The target was the CbiE subunit of precorrin-6y C5,15-methyltransferase (decarboxylating) from an uncultured Porphyromonas species.

Target sequence: MPIRLLTLQALELPKRSVMWDVGFCTGSISIEAKLCFPNLDIVSFEIRQECERLMDINSHRFGAPGIETVMGDFTEIDISSFPAPDAVFIGGHGGKLREIIGKLVGVMRPGGTIVFNSVSDESRAMFEDAAREFSLNLHMERRIALDDYNPITIMKGDL

Starting minibinder sequence: MTLEEAVRELLREYGLEDDPEEFEILLPLMQSMKDDEGPGVSPEDILMYFIQNFGEFFVVFSAQR

Structure prediction before any mutation:
Amino acid sequence: MPIRLLTLQALELPKRSVMWDVGFCTGSISIEAKLCFPNLDIVSFEIRQECERLMDINSHRFGAPGIETVMGDFTEIDISSFPAPDAVFIGGHGGKLREIIGKLVGVMRPGGTIVFNSVSDESRAMFEDAAREFSLNLHMERRIALDDYNPITIMKGDL
Amino acid sequence: MTLEEAVRELLREYGLEDDPEEFEILLPLMQSMKDDEGPGVSPEDILMYFIQNFGEFFVVFSAQR
């Protein structure tokens, strides 16, 4: 089963108006969310320039127009000009997970949620520590263990 | 396995082995994800996550399809 569908469930998209995808990579989360909820406003951030082309190719290939793509380091971008999110997925952080979460808490709508997928004890602890620092209500939504591979943990922090 | 071998395994699963463009895009993506997770994750763990999370979305530059 694709972890992507469980991640989208954790974001509670039927209730949301604006989703941000921080570190969108291939664009899979943004594109699936837009396909399922065409009226959802989506802003997707990525520092890796090759991912801009990936998002463009995939959004056309799957027919998901209207995702706003913002290239750059999320911690350095002026995010005040974009619609404030009530749902955020963090797909990549470049070691700046705490900084990203702190910035998000400063702009997110009340009652919003941050979702993060972890494949290691280290990244799980990073998210837990940041959630504690910024007073998020922490949940482990799902934990998927296959054979001897590290579990994939879908983590959620509610504002 | 090495991360390079994991990327080639991913490409092989989708019939894209020996495609240098797909490899050049995927390797840094899987490397950055492994770096984000820290020392307690193997290339195999990252491969599993890519398959489970991205599925068809990492098959991006197959112009022949």
């Amino acid at each position: 089963m694709p972890i992507r569908l469980l991640t989208l469930q954790a974001l509670e998209l039927p209730k949301r108006s604006v989703m941000w995808d921080v570190g969108f990579c291939t664009g899979s989360i943004s594109i699936e969310a837009k396909l399922c909820f065409p009226n959802l406003d989506i802003v997707s951030f990525e520092i890796r320039q090759e991912c801009e082309r990936l998002m463009d190719i995939n959004s056309h290939r799957f027919g998901a127009p209207g995702i706003e793509t913002v290239m750059g380091d999320f911690t350095e971008i002026d995010i005040s000009s974009f619609p404030a999110p009530d749902a955020v997925f963090i797909g990549g952080h470049g070691g700046k997970l705490r900084e990203i979460i702190g910035k998000l808490v400063g702009v997110m709508r009340p009652g919003g949620t941050i979702v993060f997928n972890s494949v290691s004890d280290e990244s799980r602890a990073m998210f837990e520590d940041a959630a504690r620092e910024f007073s998020l209500n922490l949940h482990m939504e799902r934990r998927i263990a296959l054979d001897d591979y590290n579990p994939i943990t879908i983590m959620k922090g509610d504002l | 396995m090495t991360l390079e071998e994991a990327v080639r395994e991913l490409l092989r699963e989708y019939g894209l082995e020996d495609d240098p463009e797909e490899f050049e895009i995927l390797l840094p993506l899987m490397q950055s994800m492994k770096d984000d997770e820290g020392p307690g994750v193997s290339p195999e763990d990252i491969l599993m996550y890519f398959i489970q999370n991205f599925g068809e979305f990492f098959v991006v530059f197959s112009a022949q399809r």

All structures and binding outcomes described here were predicted by computer, and none was measured.

The first variant combined E37→W and F57→Y, and its predicted affinity was lower than that of the starting design, which remained the reference. At the end of binder helix 2, E37 had hydrogen-bonded to the target's V119 and S120 backbone and its S120 and S123 side chains. Tryptophan reached the backbone of target N117 but gave up most of that network. In the binder loop after helix 3, Y57 added a hydrogen bond to target E32, apparently too little to compensate.

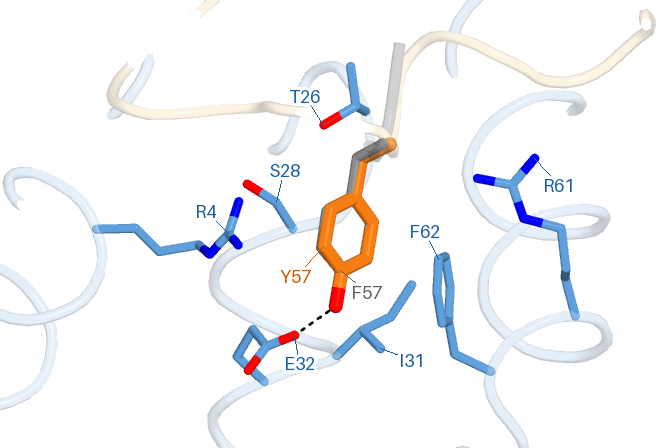
F57→Y near target R4, S28, E32 and F62, with the old side chain gray, the new one orange and target residues blue. Only one of the repeated predictions is pictured each time, with dashes for its possible hydrogen bonds; the text goes by what most predictions agree on, which may be fewer bonds.

Together, E37→R, Q52→D, N53→E and F54→V gave a large predicted loss. The variant could not be placed reliably on the target, so its contacts offered no explanation. In the reference, the three helix 3 residues had met target I3, L146, R4, C25 and T26.

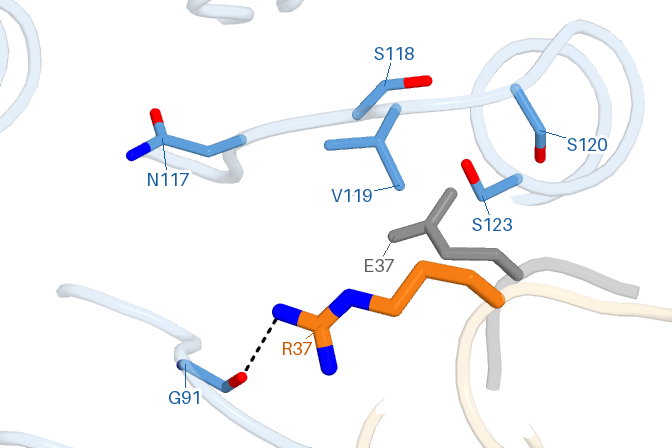
E37→R with target N117, V119, S120 and S123.

D36→H with E56→K was computed to be strongly unfavorable. In helix 2, histidine lost the aspartate's hydrogen bonds to the backbone of target H93 and G94, and neighboring E37 lost backbone partners too. The loop residue K56 brought a positive charge close to target R4, probably adding repulsion.

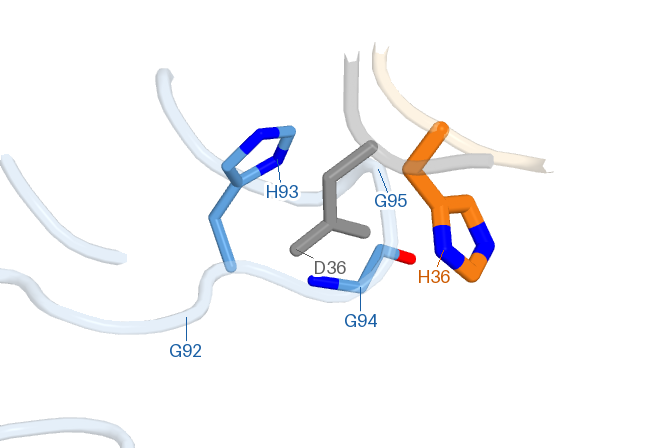
D36→H beside target H93, G94 and G95.

The variant carrying N53→Q and E56→D was expected to be a stronger binder and became the reference. The longer Q53 lay against target R4 and I29, adding hydrogen bonds to the R4 backbone and, through its own backbone, to target S28. The shorter D56 formed a salt bridge with target R61. Either substitution could have supplied the gain.

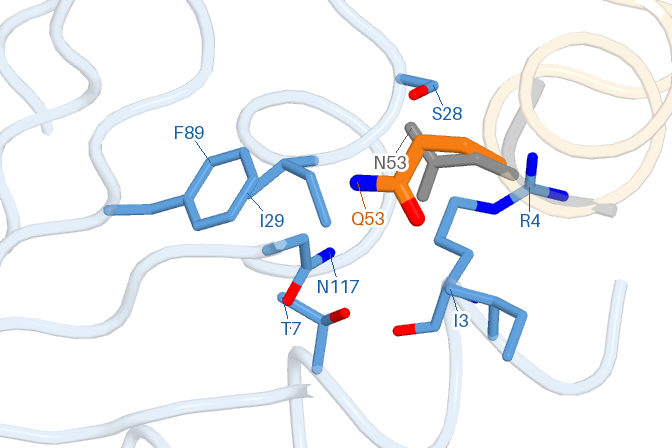
N53→Q among target R4, S28 and I29.

E37→P, E44→M, F57→Q and V59→L were predicted to diminish binding sharply. Proline, lacking both a carboxylate and a backbone NH, abandoned the hydrogen bonds around target S120. Glutamine lost the contacts that the ring at 57 had made with target R4, S28, I31 and F62. These seemed the likeliest causes, since M44 still touched target Y149 and position 59 had contributed little.

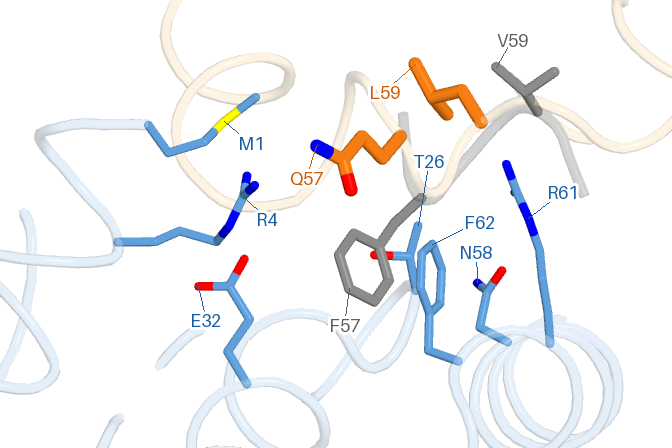
F57→Q and V59→L near target R4, N58, R61 and F62.

Q53→R with F57→L left predicted affinity about unchanged, and the reference was kept. Arginine reached target F89 and the G91 backbone, while leucine stayed against target R4, S28 and F62. A nonaromatic hydrophobe could apparently serve at 57, at least in this pairing.

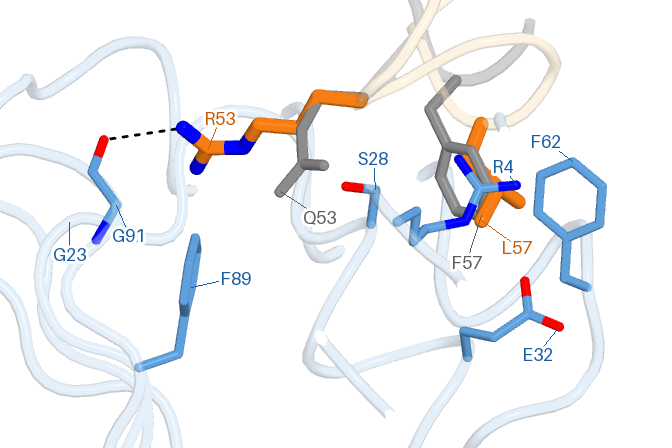
Q53→R and F57→L with target R4, S28, F62, F89 and G91.

A large predicted loss followed E37→G and G40→Q. Glycine retained its backbone hydrogen bond to target S120 but had no side chain to make the others. In the adjoining binder loop, Q40 lost the backbone bond to target N150, perhaps because that turn suited glycine's flexibility.

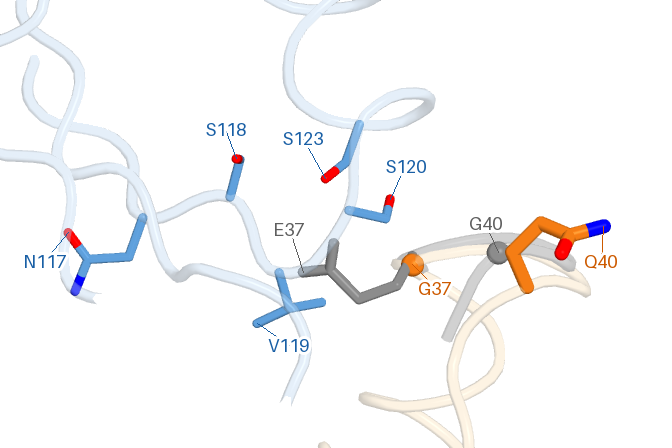
E37→G and G40→Q, with target V119, S120 and S123 drawn.

D36→L and D45→V produced a much weaker predicted binder. Both exchanged a hydrogen-bonding carboxylate for a hydrocarbon. L36 merely rested against target H93 and G94, and V45, in helix 3, left target N150 for L146. As with D36→H, binder E37 also lost backbone partners, suggesting that D36 helped to position it.

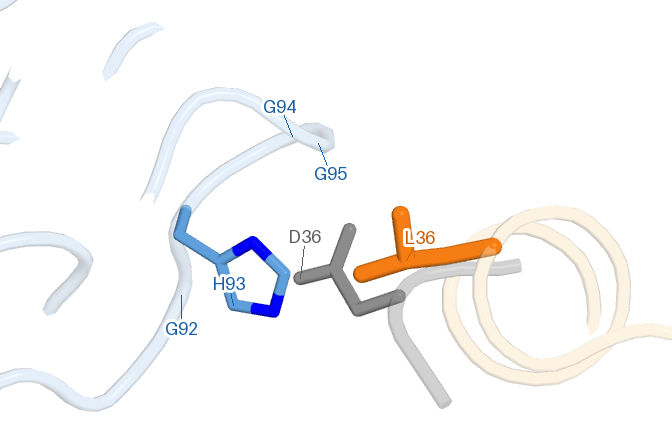
D36→L beside target H93 and G94.

The combination of P39→K, G40→N, V59→Q and V60→H was computed to be unfavorable. K39 only grazed target E122, where proline had fitted closely, although N40 preserved the bond to target N150. At the start of helix 4, H60 kept contact with target R61 but lost I57 and N58. The binder's D56 salt bridge also disappeared, so the cost may have been spread over several sites.

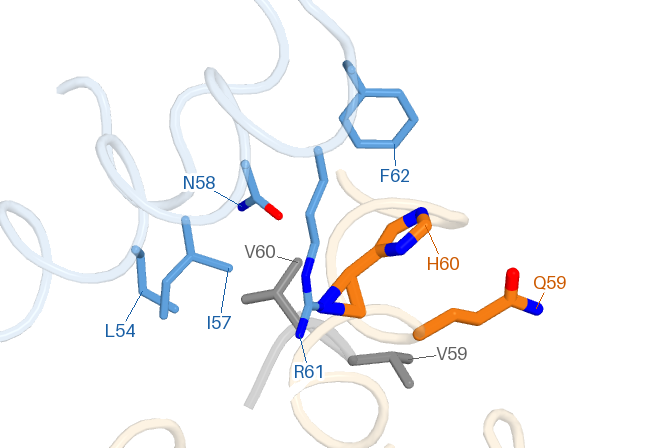
V60→H and V59→Q near target I57, N58 and R61.

Predicted affinity was also lower with G38→A, Q52→N, Q53→E and F61→L. E53 reproduced the glutamine's contacts, and A38 moved closer to target E122. However, N52 lost a backbone hydrogen bond with target R4, and L61 lost target L54 and I57. Backbone bonds from binder E37 and G40 vanished as well, possibly because alanine altered the loop between them.

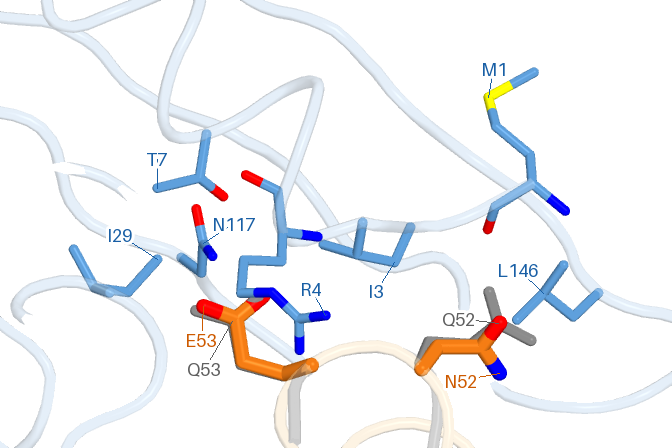
Q53→E and Q52→N with target I3, R4, I29 and L146.

E37→Q with F57→Y was computed to be roughly neutral and was not carried forward. Glutamine still hydrogen-bonded to the target's V119 backbone and S123, and Y57 again reached target E32. The milder outcome than with E37→W suggested that a polar group of glutamate's size suited position 37, though the reference had changed in between.

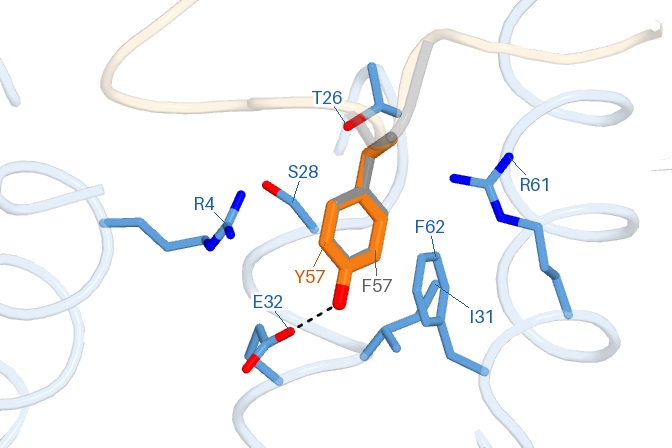
F57→Y among target R4, S28, I31, E32 and F62.

E37→V and Y49→V were predicted to diminish binding greatly. Both valines touched target V119, but neither side chain could form hydrogen bonds. Position 37 lost its side-chain links to target S120 and S123, and position 49, in helix 3, no longer reached target N117. Nonpolar contact alone appeared insufficient here.

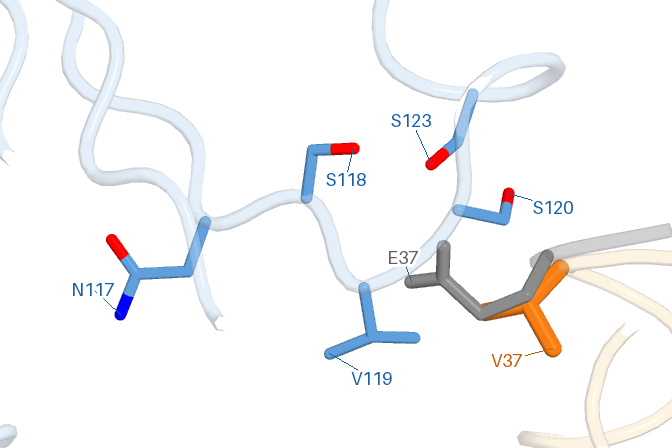
E37→V beside target V119, S120 and S123.

V60→I with Q64→V made little difference to predicted affinity, so the reference stood. I60 touched only target I57, and V64 lost the glutamine's hydrogen bond to target R53. These helix 4 contacts therefore seemed dispensable.

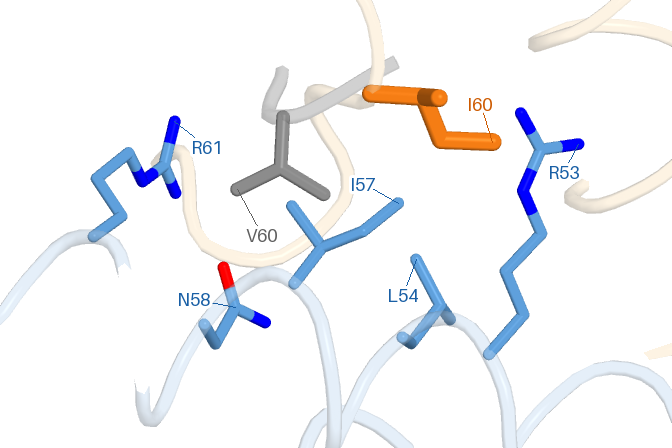
V60→I near target L54, I57 and R61.

Nor did predicted binding change appreciably with D45→G, Q53→T, F57→L and Q64→H, which were not retained. Glycine gave up the hydrogen bonds to target N150, but binder S42 formed new ones there, which may explain the tolerance. T53 preserved backbone bonds to target R4 and S28, L57 stayed against target F62, and H64 made no lasting contact.

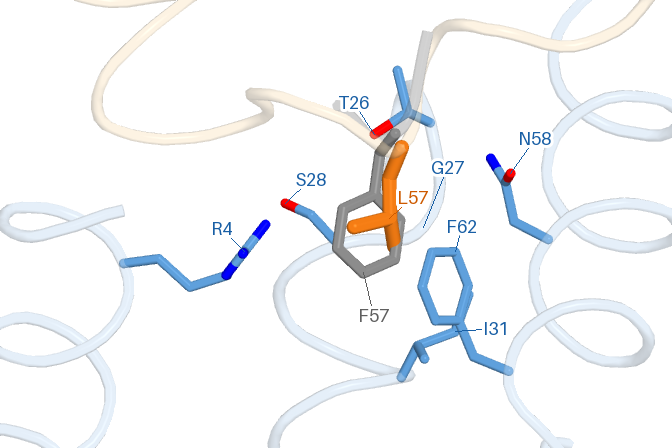
F57→L among target S28, N58 and F62.

F57→Y with F61→A gave a predicted gain, and this variant became the reference. Tyrosine kept the phenylalanine's contacts, added target T26 and hydrogen-bonded to target E32 through its hydroxyl. Alanine withdrew from target R53, L54 and I57. The tyrosine was the more obvious source of the gain, this time with E37 intact, but it was never tested alone.

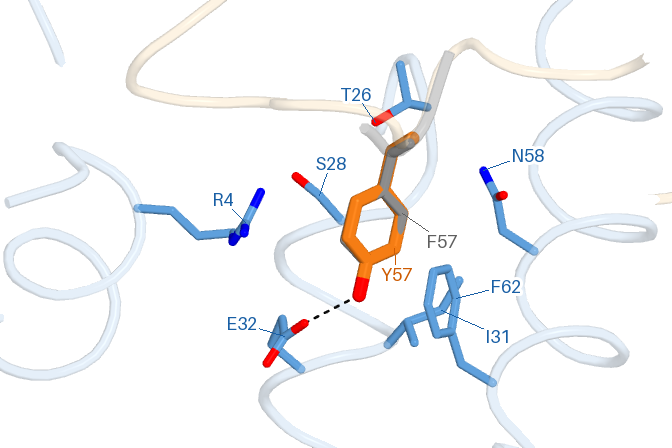
F57→Y with target R4, T26, I31, E32 and F62.

The variant with E37→T and Q52→L was expected to be a far weaker binder. Threonine, although polar, was presumably too short to make the glutamate's side-chain hydrogen bonds. L52 still touched target I3 but lost L146 and the backbone bonds to I3 and R4.

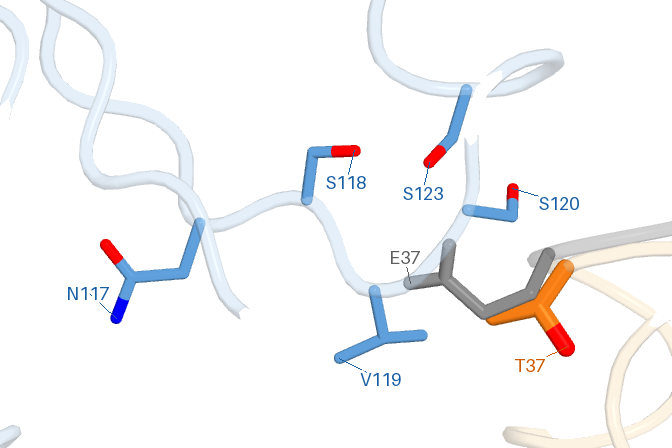
E37→T beside target V119, S120 and S123.

P28→S, M33→K, Q52→E and F54→H were predicted to boost binding and were adopted. In helix 2, S28 hydrogen-bonded to target E50 and K33 to the backbone of target N117, where the old residues had made only glancing contacts. H54 stayed against target C25 and T26 while adding hydrogen bonds to target T26 and S28. E52 lost its backbone bonds but gained contact with target I152, and binder Y49 lost its bond to N117. The new polar contacts plausibly outweighed the losses, though no single substitution could be credited.

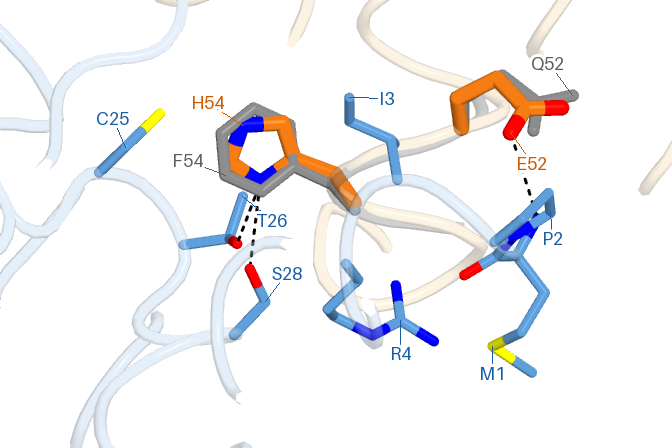
Q52→E and F54→H near target I3, R4, C25, T26 and S28.

That variant was the best overall, with a confidently modelled interface and a predicted affinity far above that of the starting design. It carried P28→S, M33→K, Q52→E, N53→Q, F54→H, E56→D, F57→Y and F61→A.

Final sequence: MTLEEAVRELLREYGLEDDPEEFEILLSLMQSKKDDEGPGVSPEDILMYFIEQHGDYFVVASAQR

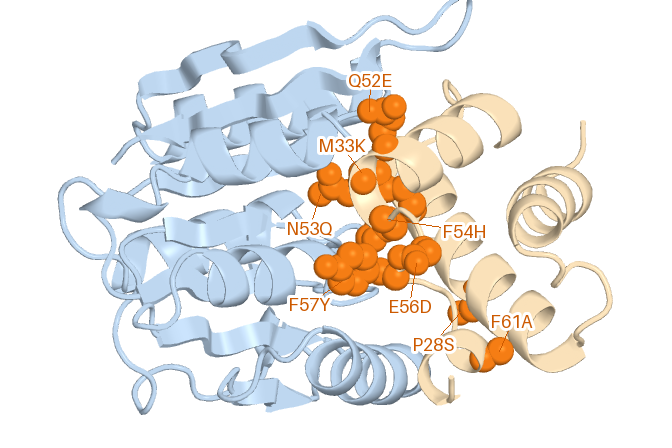
The final complex, with the target pale blue, the binder pale orange and side chains that differ from the start as orange spheres.

Against this target, the predictions favored carboxylates at binder positions 36 and 37, facing the target's H93–G94 loop and V119–S123 segment. Glutamine was the only replacement at 37 that appeared in a variant without a predicted loss. They also favored tyrosine at 57, with its ring among target R4, I31 and F62 and its hydroxyl at target E32, although leucine was tolerated.

Between these sites, the preferred designs kept glycine at 40, aspartate at 45 for target N150 and tyrosine at 49 against target V119 and I152. They placed glutamate or glutamine at 52, glutamine at 53 and aspartate at 56, and the best added hydrogen-bonding side chains at 28, 33 and 54. Helix 4 needed little, with alanine sufficient at 61.

Because substitutions always came in groups, these preferences remained inferences. The predictions argued against short, bulky or nonpolar residues at 37, loss of the aspartate at 36, a positive charge at 56 near target R4, and glutamine in place of the hydrophobic side chain at 57.